# Side-chain replacements in a nanobody against a Microviridae nonstructural protein

The site examined here, on a nonstructural protein from an unclassified Microviridae virus, mixes nonpolar side chains from strands and helices with acidic and basic groups. A binder has to cover the oily surface without leaving a nearby charge buried and unpaired. All structures and effects on binding come from a structure prediction model, so they are plausible estimates and not measurements.

Target sequence, possibly one domain of the protein: MTQRAVLAVFDSAVQAYGQPIFVAHVGAGVRSFQDEVQRPAQDNSLHMHSEDYHLSHIADYDEETGAFTVPREGVRVLIRGKDVPKKEHQA

Starting nanobody (VHH): QVQLVESGGGLVQPGGSLRLSCAASRSISLFDRVGWYRQAPGKERESVASHQGPSPAEYADSVKGRFTISRDNAKNTVYLQMNSLKPEDTAVYYCTTRDWRTGAESWGQGTQVTVSS

In silico complex, binder last:
């Protein structure tokens, strides 16, 4: 595999993305984002303030050439913190 | 600022095993990068293992198949399981984290691992 998806979490309270995260598949990033939103800790801002965050696909990276490219349809939201089910999908 | 404290080092015979622990002063996000470096006397520090939750763990070629990085988020602890130890693994081992928001890195003080007959 020569392409990696580049993801980043957007913090709407400060209007900025965090550090880029390189993944082989966007689904791994989505799962990790859901898990982090659902991880209870007072110092976990993704859990405590989930409504402020979303995960975006911001670029693709070619490991062979070193090139970054914009995703075909531009930077797009993969999942929003407010849409992650609370606590293991049950009441 | 995250404080990191390593433990579990010691003297072990070749072929033995050790588990290093790294206690963090705050919870470690799944998006933070965690890792282990080592430095043997007279050598440059080298990366041993690293992991960021969405991605598979990465290992130096010299330790693949013998070492496993893991973490326990409930205990704010990162581990390095070291099996089939060799004299070449003798070094000070350092735990590291990289904050997913800012990229800020934190390092522990190191723990000595000695593999000797």
């Amino acid at each position: 595999m020569t392409q990696r998806a580049v993801l980043a979490v957007f913090d709407s309270a400060v209007q900025a993305y965090g550090q880029p995260i390189f993944v082989a598949h966007v689904g791994a990033g989505v799962r990790s984002f859901q898990d982090e939103v659902q991880r209870p800790a007072q110092d976990n801002s993704l859990h405590m303030h989930s409504e402020d965050y979303h995960l975006s696909h911001i670029a693709d990276y070619d490991e062979e050439t070193g090139a970054f490219t914009v995703p075909r349809e531009g930077v797009r939201v993969l999942i929003r913190g407010k849409d992650v089910p609370k606590k293991e999908h049950q009441a | 600022q995250v404080q990191l404290v390593e433990s579990g080092g010691g003297l072990v015979q070749p072929g033995g095993s050790l588990r290093l622990s790294c206690a963090a002063s705050r919870s470690i996000s799944l998006f933070d990068r965690v890792g282990w470096y080592r430095q043997a006397p007279g050598k440059e520090r080298e990366s041993v293992a690293s992991h960021q939750g969405p991605s598979p763990a990465e290992y130096a070629d010299s330790v693949k198949g013998r070492f496993t990085i893991s973490r326990d988020n409930a205990k704010n602890t990162v581990y390095l399981q070291m099996n089939s130890l060799k004299p070449e693994d003798t070094a000070v081992y350092y735990c590291t984290t990289r904050d997913w928001r800012t990229g800020a890195e934190s390092w522990g003080q190191g723990t000595q691992v000695t593999v000797s007959s």

Residues are numbered sequentially along each chain, not by an antibody scheme. In the starting model, the binder's CDR1 lies along the target's helical segment from S32 to E36, CDR2 meets the strand from I21 to V23, and CDR3 reaches target V9, D11 and Y53. Each variant is built on, and compared with, the baseline, meaning the best design up to that point.

## 1. F31Y, P54F and R101K

With F31Y in CDR1, P54F in CDR2 and R101K in CDR3, predicted binding is greatly reduced. In the baseline, binder F31 sits among target V9, I21, F33 and L46, P54 rests on target V23, G29 and S32, and R101 forms a salt bridge with target D11. The variant adds a hydroxyl and a bulky ring and removes a guanidinium group. It has no reliable pose, and the causes cannot be separated.

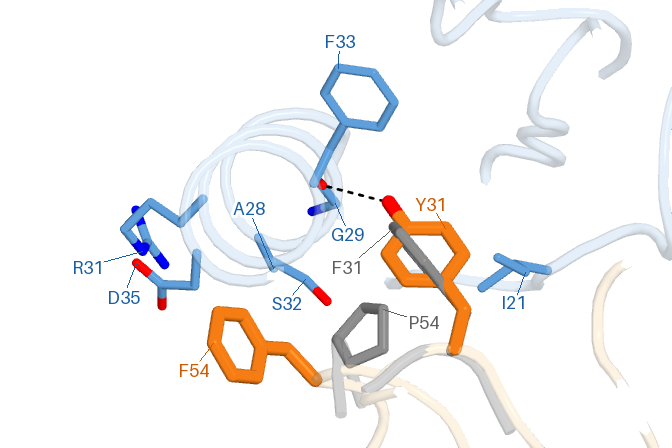
F31Y and P54F near target I21, G29, S32 and F33, with old side chains in gray, new ones in orange and target residues in blue. In every panel, a dashed line is a polar contact in that particular model; the text goes by what most predictions agree on, which may be fewer bonds.

## 2. G53Y and R101N

The pair G53Y (CDR2) and R101N comes out far behind in the prediction. Binder G53 only grazes target S32, while R101 pairs with target D11 and hydrogen-bonds to target S45 and Y53. Short, neutral asparagine cannot form that salt bridge, and tyrosine may crowd the space beside the helix. The model gives no dependable complex to distinguish these possibilities.

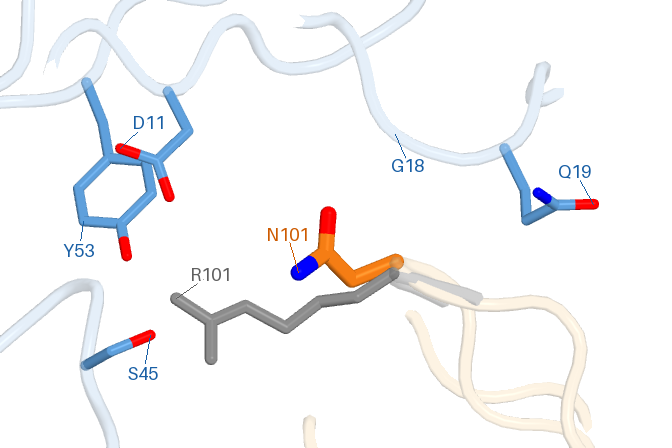
R101N, laid onto the baseline pose, near target D11, S45 and Y53.

## 3. S27K, W100I and G103L

The predicted effect of S27K (CDR1) with W100I and G103L (CDR3) is strongly negative. Binder S27 hydrogen-bonds to target R39 and D43, W100 covers target V9, L46 and Y53, and G103 brushes target Q19. Replacing the broad indole with isoleucine plausibly uncovers nonpolar surface, although the binding mode is uncertain and the other replacements may contribute.

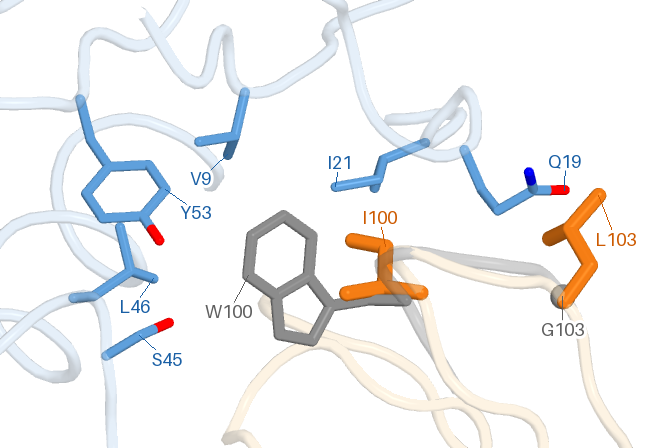
W100I and G103L, laid onto the baseline pose, near target V9, Q19, L46 and Y53.

## 4. S27K, S29D and R98H

Combining S27K and S29D (CDR1) with R98H (CDR3) is predicted to be very harmful. Binder S29 hydrogen-bonds to target E36, whereas R98 hardly reaches target Q19. The variant may put lysine near target R39 and aspartate near target E36, both pairings of like charges, but the model cannot place it reliably.

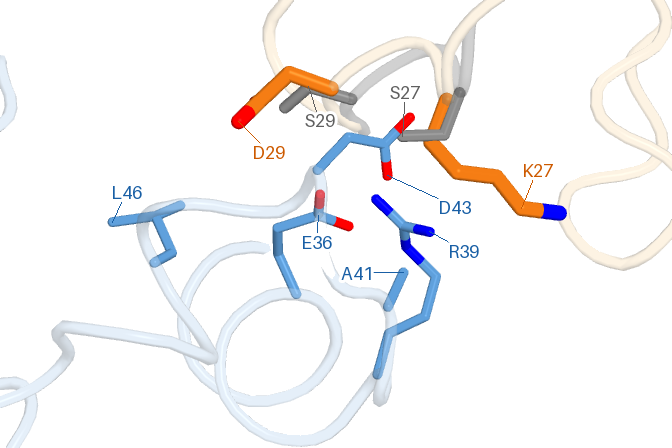
S27K and S29D near target E36, R39 and D43.

## 5. S29D

S29D alone sharply reduces predicted binding. The serine hydroxyl can donate a hydrogen bond to target E36, while aspartate offers no side-chain donor and carries the same charge as the glutamate. Repulsion is a reasonable inference, though no trustworthy pose confirms it. This replacement could by itself account for the result of variant 4.

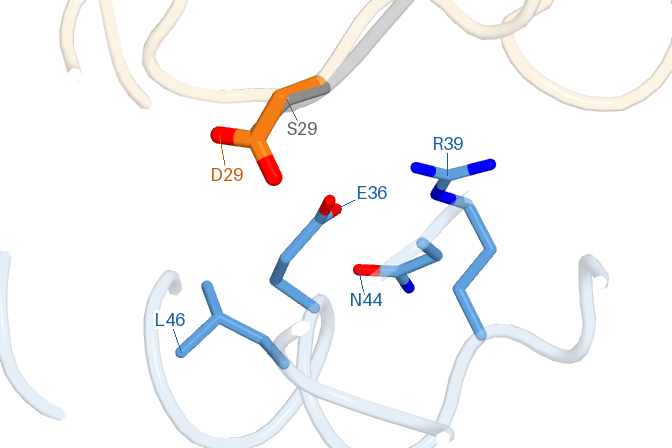
S29D, laid onto the baseline pose, near target E36 and R39.

## 6. S27G and G103S

With S27G and G103S, predicted binding is essentially unchanged, and the baseline stays. Binder G27 loses the side-chain hydrogen bonds to target R39 and D43 but keeps the backbone bond to D43. Binder S103 gains a hydrogen bond to target Q19. Elsewhere, P54 and W100 add contact with target A28 and G18, respectively, while R101 loses its bonds to target S45 and Y53. The gains may offset the losses, or these bonds may matter little.

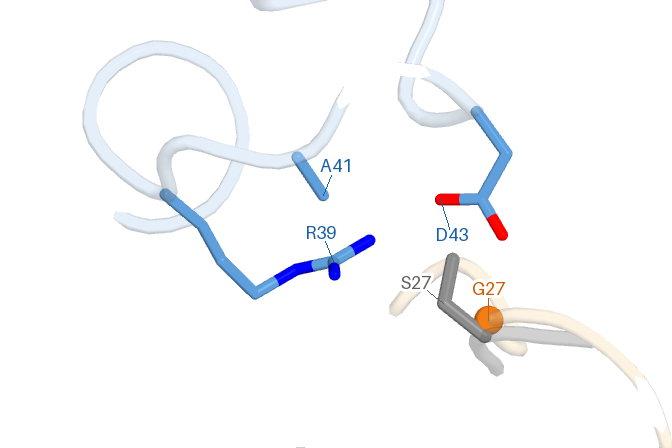
S27G near target R39, A41 and D43.

## 7. I28N, L30R and G103R

The variant carrying I28N and L30R (CDR1) with G103R falls far behind in the prediction. Binder I28 and G103 make only marginal contact, but L30 lies against target D35 and E36. Arginine might seem to suit those acids, yet no convincing complex emerges. The contacts do not show which replacement is responsible.

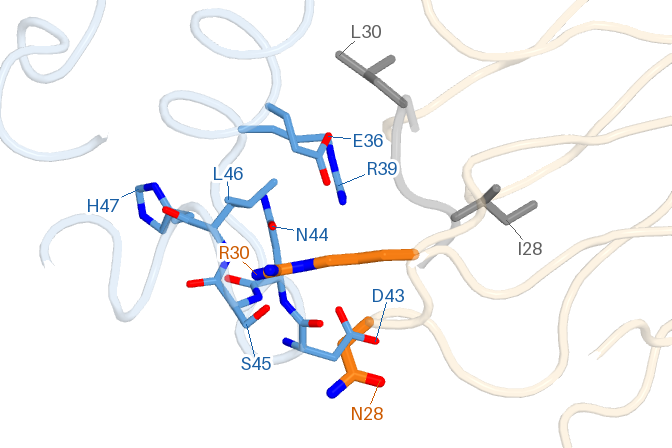
L30R and I28N, laid onto the baseline pose, near target E36, R39 and D43.

## 8. L30V

L30V improves predicted binding and enters the baseline. Leucine lies against target D35 and E36, whereas valine lies against target S32 and E36. The shorter, branched side chain may fit the helix surface better and keep nonpolar atoms away from the D35 carboxylate. The gain comes even though this model loses the backbone bond from position 30 to target E36, along with binder F31's contact with that glutamate.

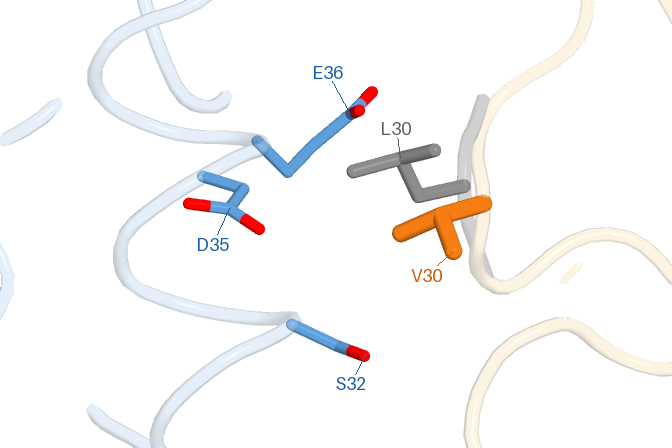
L30V near target S32, D35 and E36.

## 9. S27R and F31Y

Together, S27R and F31Y have a large negative predicted effect. Arginine replaces a small hydrogen-bonding group next to target R39. Tyrosine brings a hydroxyl toward target V9, I21 and F33, where it may find no polar partner. Either could explain why the model no longer settles on a pose.

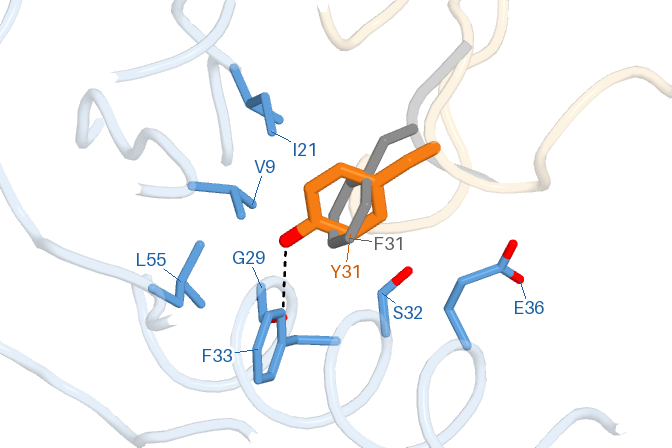
F31Y near target V9, I21, S32 and F33.

## 10. S29R, F31Y and S55T

Predicted binding drops steeply with S29R, F31Y and S55T (CDR2). Binder S29 bonds to target E36 and S55 to the backbone of target F22, but the variant's own contacts are unresolved. Every variant containing F31Y has fared poorly, which is consistent with a nonpolar pocket that disfavors a hydroxyl. None of them isolates that replacement.

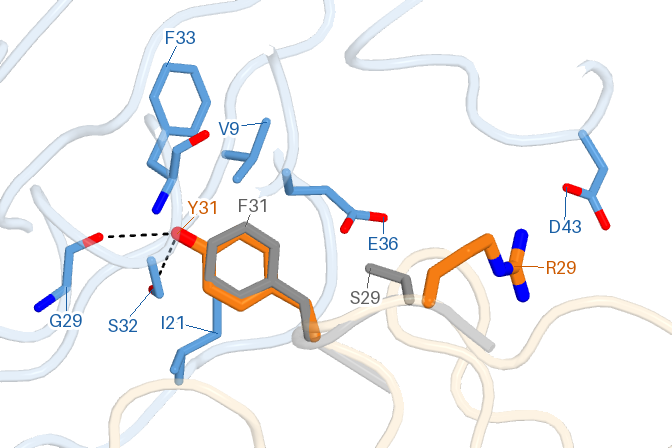
F31Y and S29R near target V9, I21, F33 and E36.

## 11. V30Y

V30Y is predicted to be severely harmful. Valine fits against target S32 and E36, while the tyrosine variant cannot be positioned with confidence. Valine outperforms both leucine and tyrosine in single replacements, suggesting that room against this helix is limited.

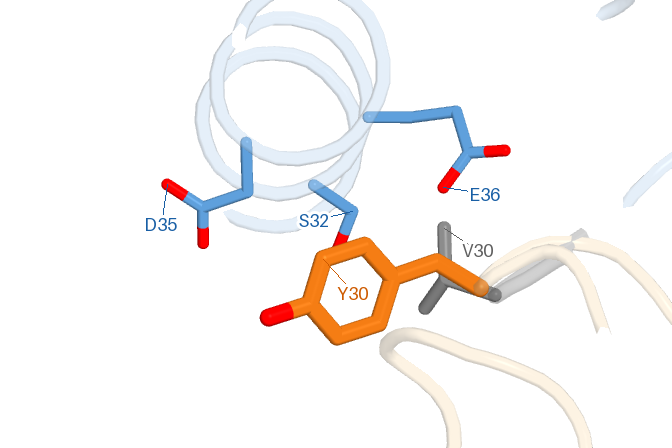
V30Y near target S32, D35 and E36.

## 12. S29N, G53N and T102S

The combination of S29N, G53N and T102S (CDR3) comes out ahead in the prediction and becomes the baseline. Binder N29 keeps the hydrogen bond to target E36 and also packs against it. Unlike aspartate, the similarly sized amide is neutral and can donate hydrogen bonds. Binder N53 and S102 touch the target only lightly.

Binder R101 gains a backbone bond to target Q19, while F31, Q52 and P54 lose contact with target L46, I21 and S32, respectively. N29 offers the most direct explanation, but the gain belongs to the set.

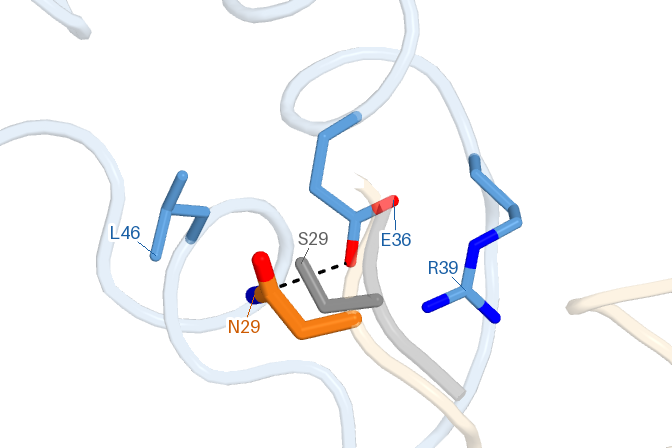
S29N near target E36, R39 and L46.

## 13. P54F and G103S

P54F with G103S leaves predicted binding much reduced, with no reliable pose. Binder P54 nestles against target V23, A28 and G29, where a phenyl ring may not fit. Because G103S appeared harmless alongside S27G on an earlier baseline, P54F is the likelier cause.

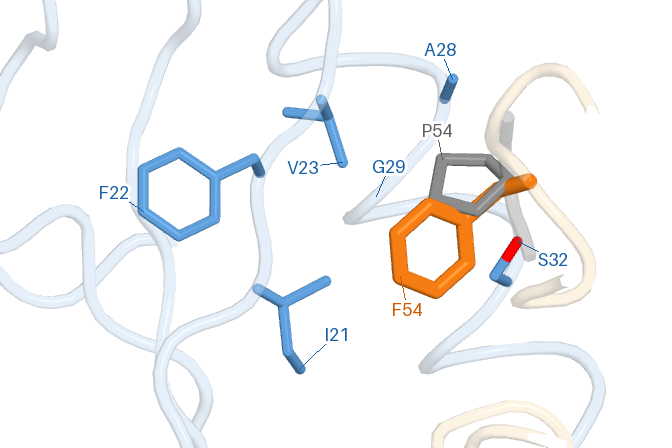
P54F near target V23, A28 and G29.

## 14. R33P and S55N

The predicted effect of R33P (CDR1) and S55N is positive, and both are carried forward. In the baseline, binder S55 now only skims target R4 and F22. The longer asparagine, with both a donor and an acceptor, hydrogen-bonds to R4 and to the F22 backbone. Binder W100 also gains contact with target G18. Binder position 33 has no consistent contact before or after, although proline could help by stiffening the loop. The two contributions are not separated.

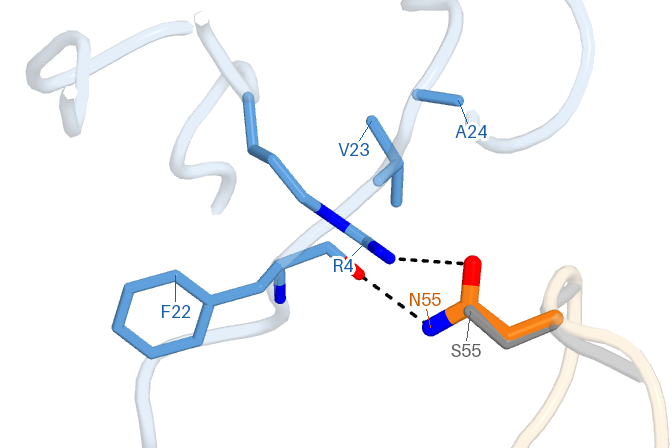
S55N near target R4, F22 and V23.

## 15. R26E

R26E in CDR1 is predicted to be harmless but no real help, so it is not kept. Both arginine and glutamate merely graze target D43. The tolerance of a charge reversal suggests that this side chain points mostly into solvent.

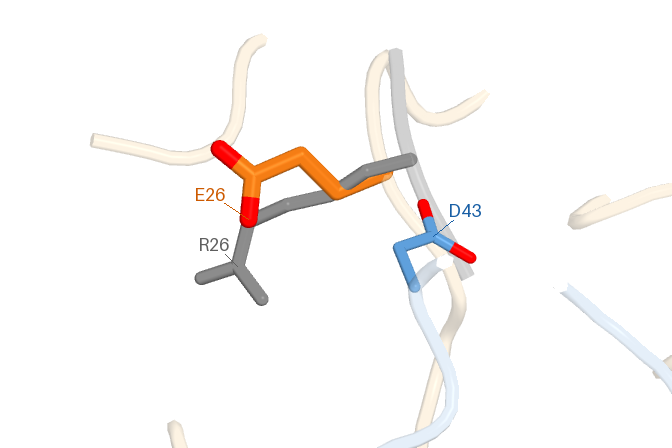
R26E near target D43.

## 16. N53M and R101K

N53M with R101K comes out behind in the prediction. Binder M53, like N53, scarcely contacts target I21 and S32. K101 preserves the salt bridge to target D11 and the backbone bond to target Q19, but loses the hydrogen bond to target Y53. Lysine may be an incomplete substitute for the broader guanidinium group. However, variant 6 lost that bond at no net cost, and methionine may share the blame.

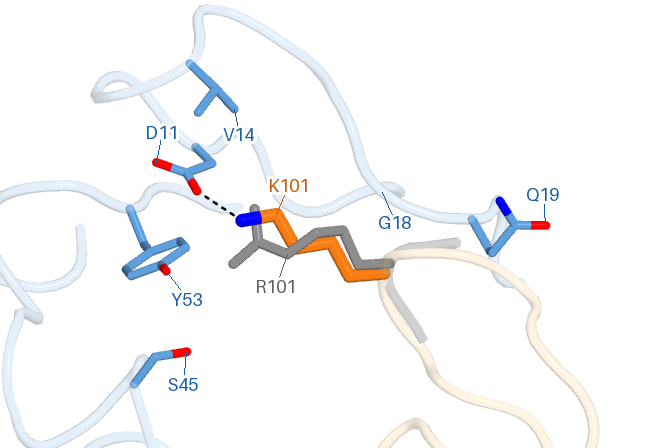
R101K near target D11, Q19 and Y53.

## 17. N29H, N55R and W100F

With N29H, N55R and W100F, the predicted effect is strongly negative. The variant removes the amides that bond to target E36 and R4, places a positive charge near R4, and shrinks the ring covering target V9, G18, L46 and Y53. Any of these could matter, and the pose is too uncertain to tell them apart.

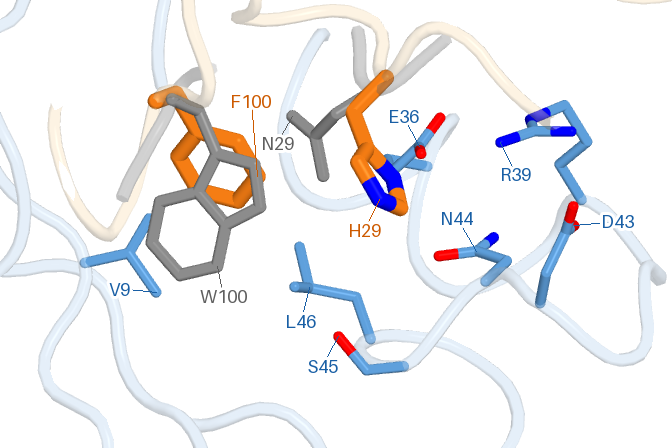
W100F and N29H near target V9, E36 and L46.

## 18. S27Y

S27Y reduces predicted binding. Tyrosine hydrogen-bonds to target E36, R39 and N44, packs against target R39, D43 and N44, and keeps the backbone bond to D43. It gives up serine's side-chain bond to D43, and binder N29 no longer packs against target E36. The ring may disturb its neighbor's fit, and a richer set of contacts does not by itself make a better design.

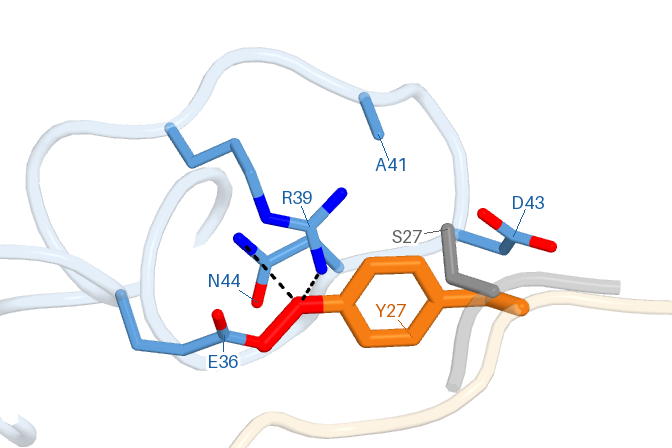
S27Y near target E36, R39, D43 and N44.

## 19. P54L

P54L falls far behind in the prediction. Leucine keeps contact with target V23 but trades target A28 and G29 for S32. Binder F31 regains contact with target L46, yet W100 leaves target G18, and the baseline's backbone bonds from V30 to target E36 and from R101 to target Q19 disappear. Losses across the loops suggest that a bulkier, more flexible residue shifts the whole binder, in keeping with the P54F variants.

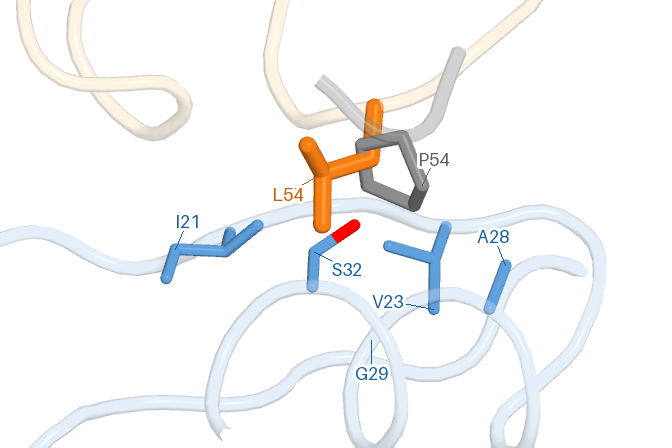
P54L near target V23, A28, G29 and S32.

## The final design

The best design is variant 14, which carries S29N, L30V, R33P, G53N, S55N and T102S. It comes out far ahead of the starting nanobody in the prediction, and its interface is modelled with confidence.

Final sequence: QVQLVESGGGLVQPGGSLRLSCAASRSINVFDPVGWYRQAPGKERESVASHQNPNPAEYADSVKGRFTISRDNAKNTVYLQMNSLKPEDTAVYYCTTRDWRSGAESWGQGTQVTVSS

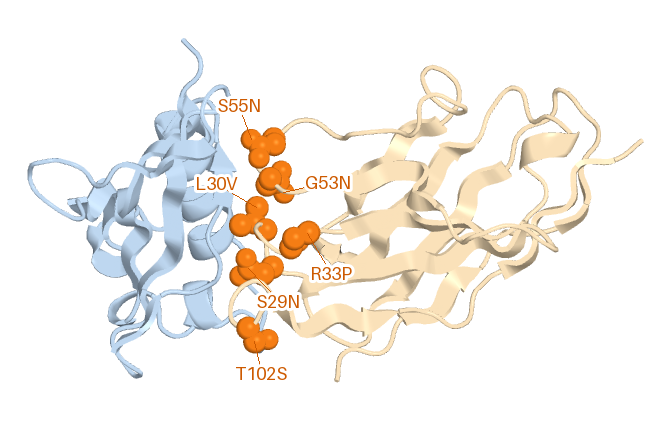
The whole final complex, with the target in pale blue, the binder in pale orange and side chains that differ from the start as orange spheres.

## What the target wants from a binder

The predictions favor an aromatic core, with binder F31 against target V9, I21 and F33, and W100 over target V9, L46 and Y53. Beside it, binder R101 supplies the positive charge for target D11. Every variant altering these positions fared worse, though always with other replacements present.

Where the binder meets the target helix, compact side chains are favored: valine at 30 against target S32 and E36, and proline at 54 against target V23, A28 and G29. Neutral amides appear to suit the polar rim, with binder N29 bonding to target E36 and N55 to target R4 and the F22 backbone. Binder position 27 seems best kept small, with its backbone bond to target D43 intact, while position 26 tolerates either charge.

The clearest things to avoid, each predicted to be harmful on its own, are aspartate at binder position 29, tyrosine at 27 or 30, and leucine at 54.